Reading the interface of a minibinder and a PA14 domain protein

The binder covers a mixed surface on a PA14 domain-containing protein from Rhodobacterales. Strands present leucine, tyrosine and isoleucine side chains alongside acidic ones, and the neighboring loops add alanines, a proline and more negative charge.

Target sequence: MKPIWIVALAGAVSMAAVTAEARALKLKPAKTQPEAVTEGLSVEYAFPDDVKSLRDAYVALGVGAEQGTPLAGMDYLSSEAAPGALTSGQETKVAARITGYLRFDAPGTYRMETYSNDGLELTIGGREIAKVDEKRGCDPIGEVELRVPEAGWYEVEALYWQRKGGSCLILEWAAEGGELEVVPASAFGH

Starting binder, a helical design of 66 residues: DDRRRRRRRERRRLIDQIIDIARQLMQFIRQNASTKDPDERKLIASKIKIYARHLAKLLAELEAVQ

Predicted structure:
């Protein structure tokens, strides 16, 4: 590659890096910062005859949502011996609406990865973190880069569905330069 | 004796979960060893991490029940 080509490529990388950094998801702090929270996340469940999409989950929850046992964060992985989805106690045909807050202790750039089986739409600080709307295994949805403008609480809202088989919901984060780790239950509030 | 039965059931549930998760973890490890596509290997490696961490969590819970 010629020296001029390398300089042009370096220039393109600089332009791409600027646009990539500008396209990081900038989160919005919660407008009303909660002062007293209970650790974890609030959840409501519906148990329709079938659920195959986020739309099905949304409709089912609108018809008849039931208060569930709060989640201890987002760190759930079912097994044959413990087959229930999240805290629902039900293995199949589960729709969930999850709400609460996530605390970032410092401003900065973060990376976030989400695992969901089956479908999920996750919003944090007004930004879509993850969206998948199909039957699937407990696979990563896709790492995203976040810009957290200030320390404090950020609203969490998720819509989740599980049709058949195993289930999972796992959220990982990393501060800049760190390794992805599961978000601790203590970082959530509701 | 009710406390003993409750504790025994709790330990049994944890042990069964540990066995299930360990079995899945072993399957992913074996799958990783036989997979050559770098993107697919990265995907399997992330699942190995998730299952291994969950196994460690269950083991800690089992110790706490003792």
């Amino acid at each position: 590659m010629k020296p001029i080509w390398i300089v042009a490529l370096a220039g393109a990388v600089s332009m791409a890096a600027v646009t990539a950094e500008a396209r990081a998801l900038k989160l919005k702090p919660a407008k009303t910062q909660p002062e007293a929270v209970t650790e974890g996340l609030s959840v409501e469940y519906a148990f329709p005859d079938d659920v195959k999409s986020l739309r099905d989950a949304y409709v089912a929850l609108g018809v008849g949502a039931e208060q569930g046992t709060p989640l201890a964060g987002m760190d759930y992985l079912s097994s044959e011996a413990a087959p229930g989805a999240l805290t629902s106690g039900q293995e199949t045909k589960v729709a969930a609406r999850i709400t609460g807050y996530l605390r970032f202790d410092a401003p900065g750039t973060y990376r976030m990865e989400t695992y969901s089986n089956d479908g999920l739409e996750l919003t944090i600080g007004g930004r879509e973190i993850a969206k998948v709307d199909e039957k699937r295994g407990c696979d990563p949805i896709g790492e995203v880069e976040l810009r957290v403008p200030e320390a404090g609480w950020y609203e969490v809202e998720a819509l989740y569905w599980q049709r058949k088989g195993g289930s999972c919901l796992i959220l990982e984060w990393a501060a800049e330069g760190g390794e992805l780790e599961v978000v601790p239950a203590s970082a959530f509030g509701h | 004796d009710d406390r003993r039965r409750r504790r025994r059931r709790e330990r049994r549930r944890l042990i069964d979960q540990i066995i299930d998760i360990a079995r899945q973890l072993m399957q992913f490890i074996r799958q990783n060893a036989s997979t050559k596509d770098p993107d697919e290997r990265k995907l399997i490696a992330s699942k190995i991490k998730i299952y291994a961490r969950h196994l460690a969590k269950l083991l800690a819970e089992l110790e706490a029940v003792q």

The structures are computed, and every effect on binding is a model's judgment of the interface, not a measurement.

On the binder's first helix, Gln17, Asp20 and Ile21 meet the target between Leu77 and Ala82. On its second, Leu43, Ser46, Ile50, Tyr51 and His54 cover target Pro140, Tyr115, Ile170 and Leu77, while Lys47, Lys49, Arg53 and Lys57 pair with acidic side chains. Each trial makes replacements in the best binder so far, called the parent.

What does p.Arg13Leu/p.Leu43Ile do to the starting design? The variant ranks better and becomes the parent. Leu43 rested against target Pro140, and Ile43 keeps that contact while also reaching Asp139. Leu13 grazes target Ala81, where arginine had no lasting partner. Isoleucine branches closer to the backbone and may fit the loop more snugly, but either replacement could account for the gain.

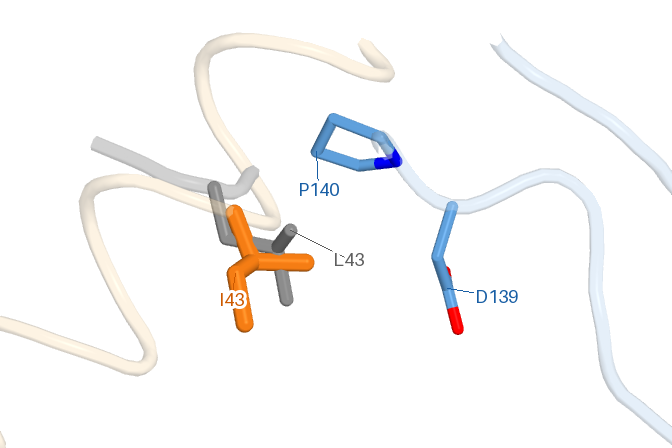
The p.Leu43Ile replacement beside target Asp139 and Pro140, with the old side chain gray, the new one orange and the target residues blue. Each close-up shows one of several predicted models, with close polar atoms joined by dashes; some don't hold up in repeat predictions, and the text doesn't count them.

How does p.Ile43Val/p.Lys47Gly compare with this parent? It is far less likely to bind, by the model, and is dropped. The shorter Val43 only brushes target Asp139, Gly47 gives up lysine's salt bridge to that residue, and binder Ser46 loses target Tyr115. The missing charge pair is a plausible cause, and glycine may also loosen the helix.

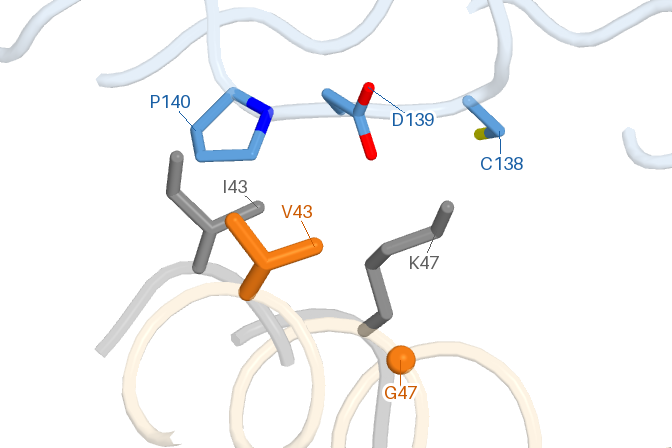
The p.Ile43Val/p.Lys47Gly replacements with target Cys138, Asp139 and Pro140.

What follows from p.Gln17Tyr/p.Ser46Tyr/p.Lys47Tyr? The design ranks far worse, so the parent stays. Tyr17 keeps target Ala82 and adds Ser79 and a hydrogen bond to the Leu77 backbone. Tyr46 meets target Tyr115 and Pro140, as serine did. Tyr47 hydrogen-bonds to target Asp139 and the Cys138 backbone but cannot form a salt bridge. The added contacts may not repay the lost charge or the cost of fitting bulky rings.

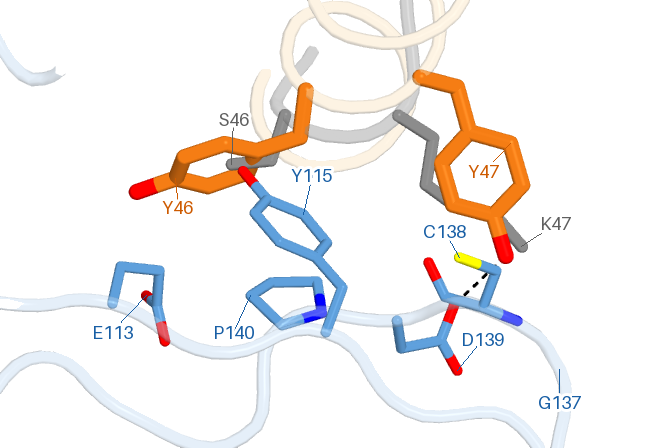
The p.Ser46Tyr/p.Lys47Tyr replacements near target Tyr115, Cys138, Asp139 and Pro140.

Where does p.Arg9Gln/p.Asp16Gly/p.His54Tyr leave the binder? By the model it is more likely to bind, and all three replacements pass into the new parent. His54 touched target Leu77, whereas Tyr54 lies against Asp75 as well, and binder Asp20 gains a hydrogen bond to target Ser79. Position 9 stays off the interface, and position 16 still just skims target Ala81. The larger ring at 54 is the likeliest contributor, though this trial does not isolate it.

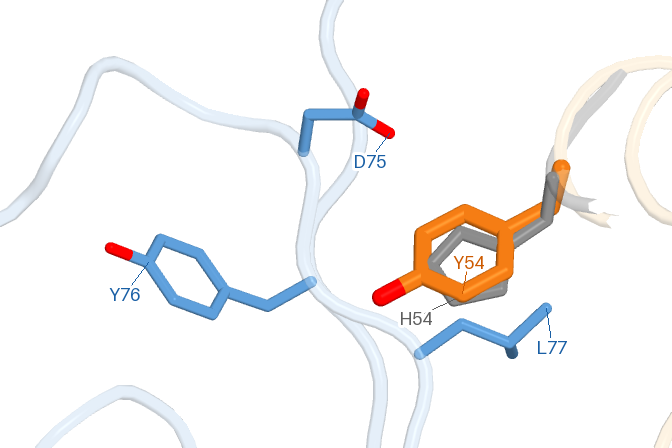
The p.His54Tyr replacement beside target Asp75, Tyr76 and Leu77.

What is the effect of p.Phe28His/p.Leu59Lys? The ranking is essentially unchanged, and the parent is kept. Neither position engages the target before or after. Elsewhere contacts shift both ways: binder Lys49, for example, gains a hydrogen bond to the target Leu180 backbone, while binder Asp20 loses its bond to target Ser79. These shifts may cancel out or simply matter little.

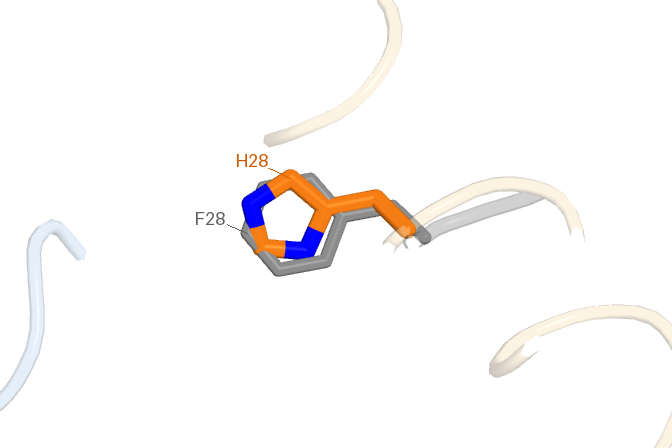
The p.Phe28His replacement, with no target residue near enough to be drawn.

How does p.Ser46Tyr/p.Tyr51Phe/p.Tyr54His fare? It ranks far below the parent and is set aside. Tyr46 retains target Tyr115 and Pro140, and Phe51 retains target Leu77, but His54 gives up target Asp75. Binder Asp20 loses its hydrogen bond to target Ser79, and binder Ile43 leaves target Asp139. Bulk at 46, the missing hydroxyl at 51 and the smaller ring at 54 could each contribute.

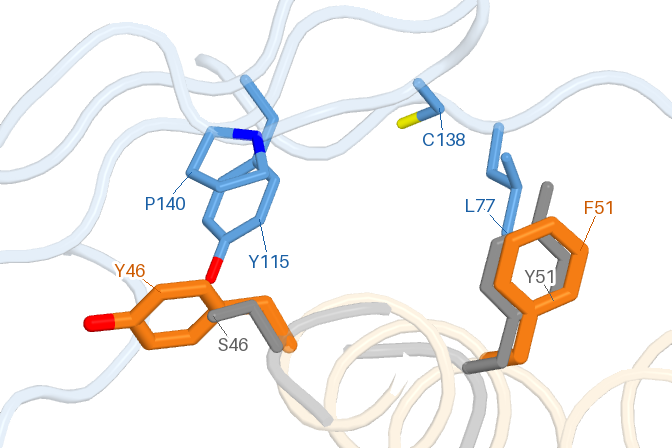
The p.Ser46Tyr/p.Tyr51Phe replacements with target Leu77, Tyr115, Cys138 and Pro140.

What happens with p.Ile43Thr/p.Tyr54Phe? The model finds it about as likely to bind as the parent, which remains in place. Thr43 trades isoleucine's firm contact with target Asp139 for a light touch there and on Pro140. Phe54 covers target Asp75 and Leu77 just as tyrosine did. This suggests that the ring at 54 matters more than its hydroxyl, and that close packing at 43 is dispensable.

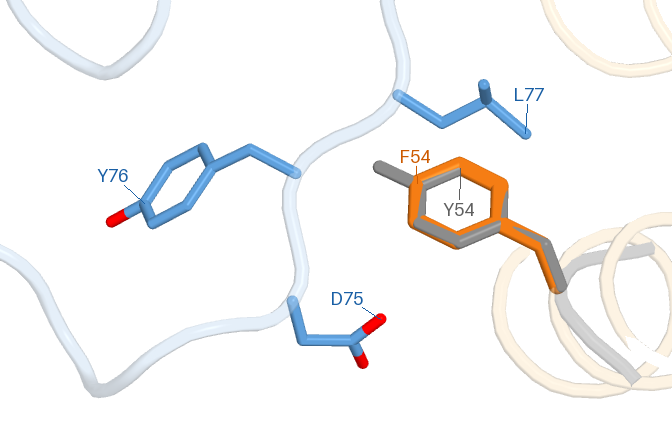
The p.Tyr54Phe replacement next to target Asp75, Tyr76 and Leu77.

How does the model judge p.Lys47His/p.Ile50Val/p.Arg53Ile? It rates binding far less likely, and the variant is discarded. The binder cannot be placed reliably, so its new contacts are unknown. In the parent, Lys47 and Arg53 pair with target Asp139 and Asp75, and Ile50 sits against target Tyr115 and Ile170. Removing those charges while shrinking the nonpolar side chain between them probably leaves too little to anchor the helix.

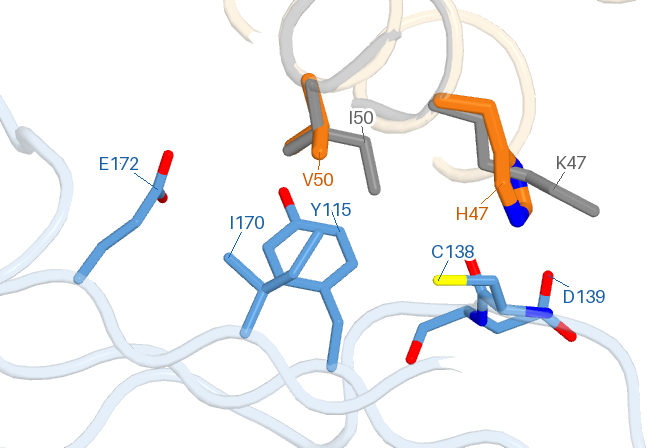
The p.Lys47His/p.Ile50Val replacements laid onto the parent's pose, with target Tyr115, Asp139, Ile170 and Glu172.

What comes of p.Ile21Asn/p.Ser46Trp? This pair ranks worse and is not kept. Ile21 nestled against target Leu77, which the polar Asn21 hardly reaches. Trp46 holds target Pro140 but loses Tyr115, and binder Ile43 and Lys47 no longer press against target Asp139. Asparagine is probably a poor partner for leucine, and the large indole may displace its neighbors.

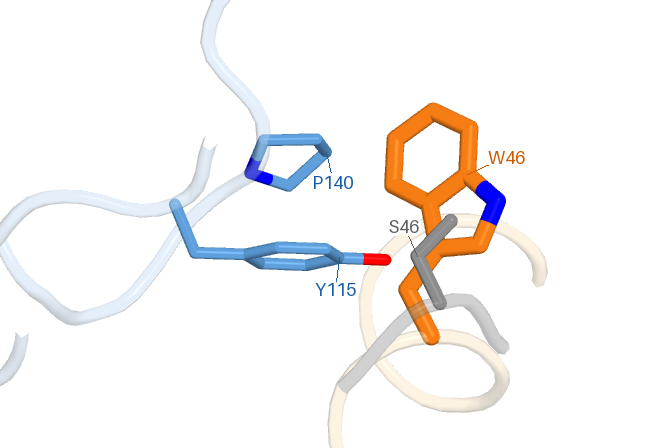
The p.Ser46Trp replacement with target Tyr115 and Pro140.

Where does p.Ile43Lys/p.Tyr51Lys rank? Far worse than the parent, which carries on. Lys43 leaves target Asp139 and merely grazes Pro140, while Lys51 keeps only a trace of tyrosine's contact with target Leu77. Neither lysine finds a salt bridge, so positive charge seems useful only in the right place. Since threonine was tolerated at 43, the lost ring at 51 is a reasonable suspect.

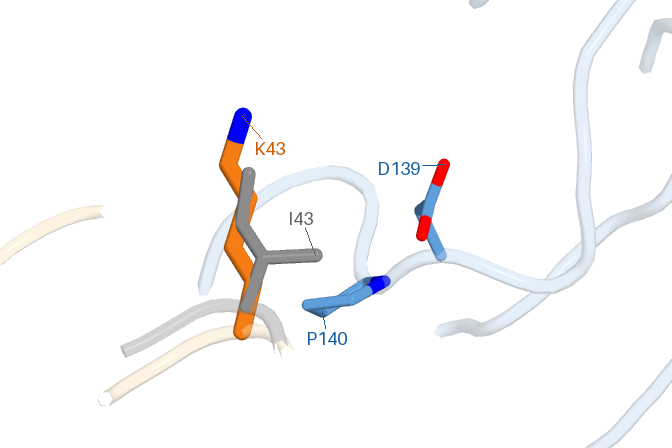
The p.Ile43Lys replacement beside target Asp139 and Pro140.

What about p.Ser46Val/p.Tyr51Asp? Binding becomes far less likely, by the model, and the parent stands. Val46 keeps target Tyr115 but loses Pro140, and Asp51 scarcely meets target Leu77. Packing against target Asp139 and Ile170 also lapses, although binder Tyr54 and Lys57 gain contacts. A short carboxylate at 51 would cover leucine poorly and may be repelled by this acidic surface.

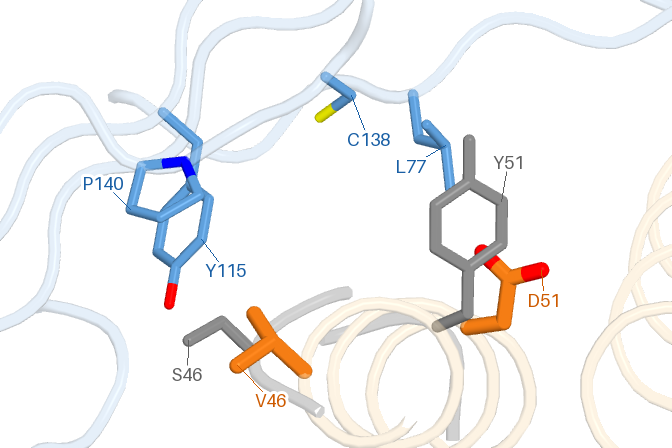
The p.Ser46Val/p.Tyr51Asp replacements among target Leu77, Tyr115, Cys138 and Pro140.

How does the design respond to p.Asp20Ser/p.Ile50Phe? It ranks much worse, and neither replacement is retained. Asp20 hydrogen-bonded to target Ser79 and the backbone of Glu80 and Ala81, whereas Ser20 only leans on Ser79. Phe50 still meets target Tyr115 and Ile170, but binder Ser46 and Ile43 lose their packing, even as Arg53 and Tyr54 gain contacts. Lost loop bonds and crowding by the ring are both plausible causes.

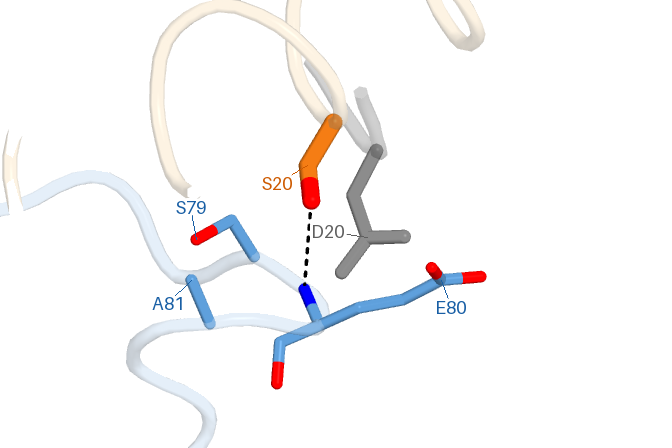
The p.Asp20Ser replacement with target Ser79, Glu80 and Ala81.

What does p.Gln17Asn/p.Ser46Ile bring? A design less likely to bind, by the model, so the parent is unchanged. Asn17 exchanges glutamine's contact with target Ala82 for a hydrogen bond to Ser79, and binder Asp20 loses its own bond to that serine. Ile46 keeps the partners of Ser46, but binder Ile43 and Ile50 lose target Asp139 and Ile170, respectively. Each new side chain may be settling in at its neighbors' expense.

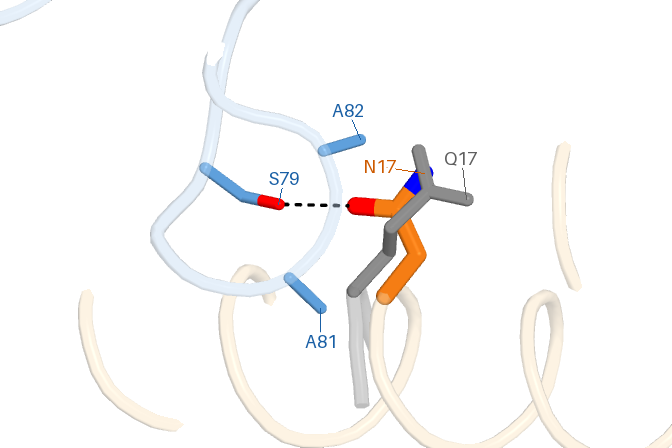
The p.Gln17Asn replacement near target Ser79, Ala81 and Ala82.

How does p.Asp20Lys/p.Ile43Trp turn out? It ranks far worse and is dropped. The predicted arrangement is too uncertain for new contacts to be read. Lysine might seem a good partner for target Glu80, which lies close to the like-charged Asp20, but its side chain cannot accept hydrogen bonds from the loop backbone. That loss may be responsible, as may tryptophan's bulk where isoleucine met target Asp139.

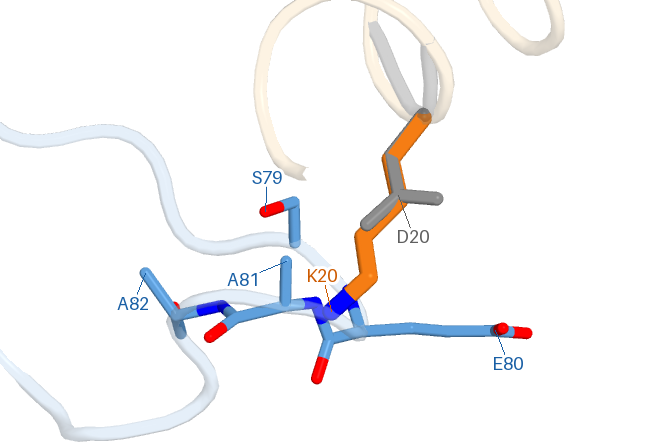
The p.Asp20Lys replacement laid onto the parent's pose, beside target Ser79, Glu80, Ala81 and Ala82.

What results from p.Lys47Arg/p.Ile50Leu/p.Arg53Lys? The variant ranks worse, leaving the parent in place. Arg47 keeps the salt bridge to target Asp139 without lysine's packing, and Leu50 adds target Cys138 to isoleucine's partners. Lys53 turns from target Asp75 and Val182 to Glu172 and the Leu180 backbone, while binder Lys49 loses its bridge to Glu172. The charges are conserved, so side-chain shape and reach appear to matter too.

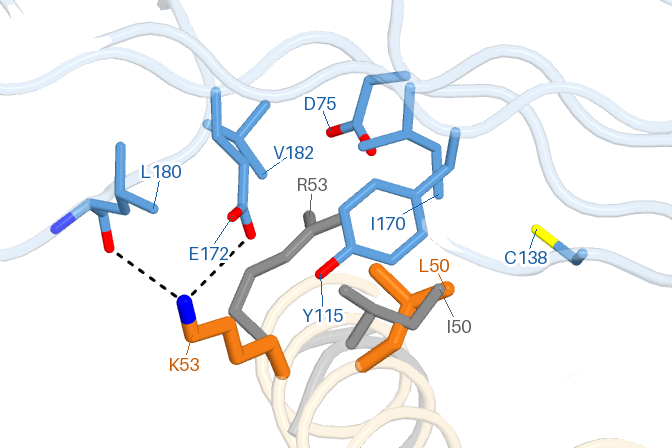
The p.Ile50Leu/p.Arg53Lys replacements with target Asp75, Tyr115, Cys138, Ile170, Glu172, Leu180 and Val182.

How does p.Asp20Gln/p.Lys49Trp compare? The model makes it far less likely to bind, and it is not carried forward. Gln20 still bonds to the backbone of target Glu80 and Ala81 but loses Ser79. Trp49 forfeits the salt bridge to target Glu172 and finds no stable partner. Any relief from repulsion near Glu80 is apparently outweighed by these losses.

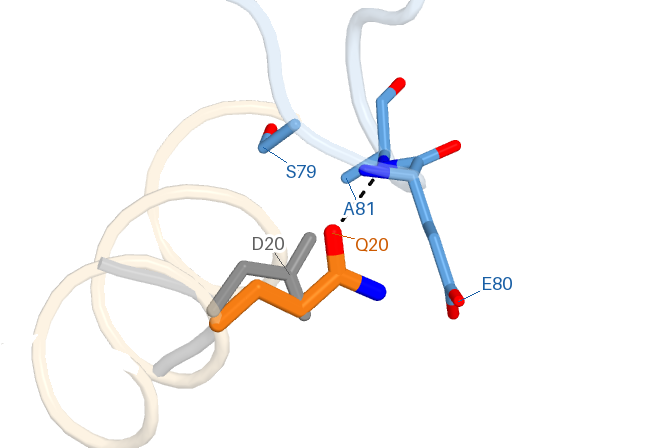
The p.Asp20Gln replacement beside target Ser79, Glu80 and Ala81.

What is the effect of p.Lys49His/p.Arg53Leu/p.Tyr54Asn? The design ranks far worse, and the parent is retained. With no trustworthy placement, only the old contacts offer a guide: Lys49 and Arg53 bridged to target Glu172 and Asp75, and Tyr54 covered target Asp75 and Leu77. Losing charge and aromatic surface together probably undermines this part of the interface.

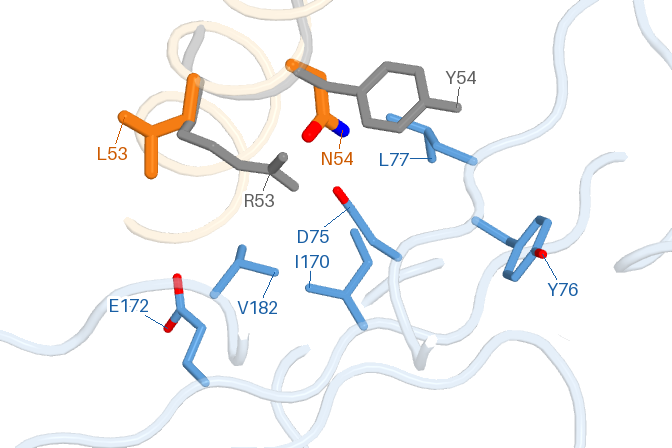
The p.Arg53Leu/p.Tyr54Asn replacements laid onto the parent's pose, with target Asp75, Leu77, Glu172 and Val182.

The best design overall is the parent from the fourth trial, carrying p.Arg9Gln/p.Arg13Leu/p.Asp16Gly/p.Leu43Ile/p.His54Tyr. It ranks better than the start, and its interface is predicted with confidence.

Final sequence: DDRRRRRRQERRLLIGQIIDIARQLMQFIRQNASTKDPDERKIIASKIKIYARYLAKLLAELEAVQ

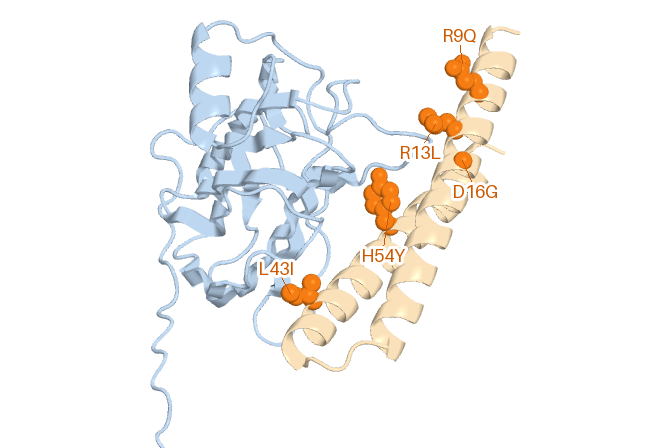
The whole final complex, with the target pale blue, the binder pale orange and the side chains that differ from the start as orange spheres.

What does this target want from a binder? Because replacements always came in groups, the preference at any one position is an inference. The predictions favor a second helix that covers the nonpolar patch, with isoleucine at 50 against target Tyr115 and Ile170, tyrosine at 51 over target Leu77, and tyrosine or phenylalanine at 54 across target Leu77 and Asp75. Around these they favor well-placed positive charges: binder Lys47 for target Asp139, Lys49 for target Glu172, and Arg53 and the never-varied Lys57 for target Asp75. On the first helix they favor Asp20 hydrogen-bonded to the target loop from Ser79 to Ala81, flanked by Gln17 and the nonpolar Ile21.

The model accepts isoleucine or threonine at binder position 43 and tolerates the changes tried at 28 and 59, away from the interface. It appears to prefer a small serine at 46, since every variant with something larger there ranks worse. The predictions argue against removing or rerouting the salt bridges, putting a charge at 51, shrinking the ring at 54, and exchanging Asp20 merely because another acid lies nearby.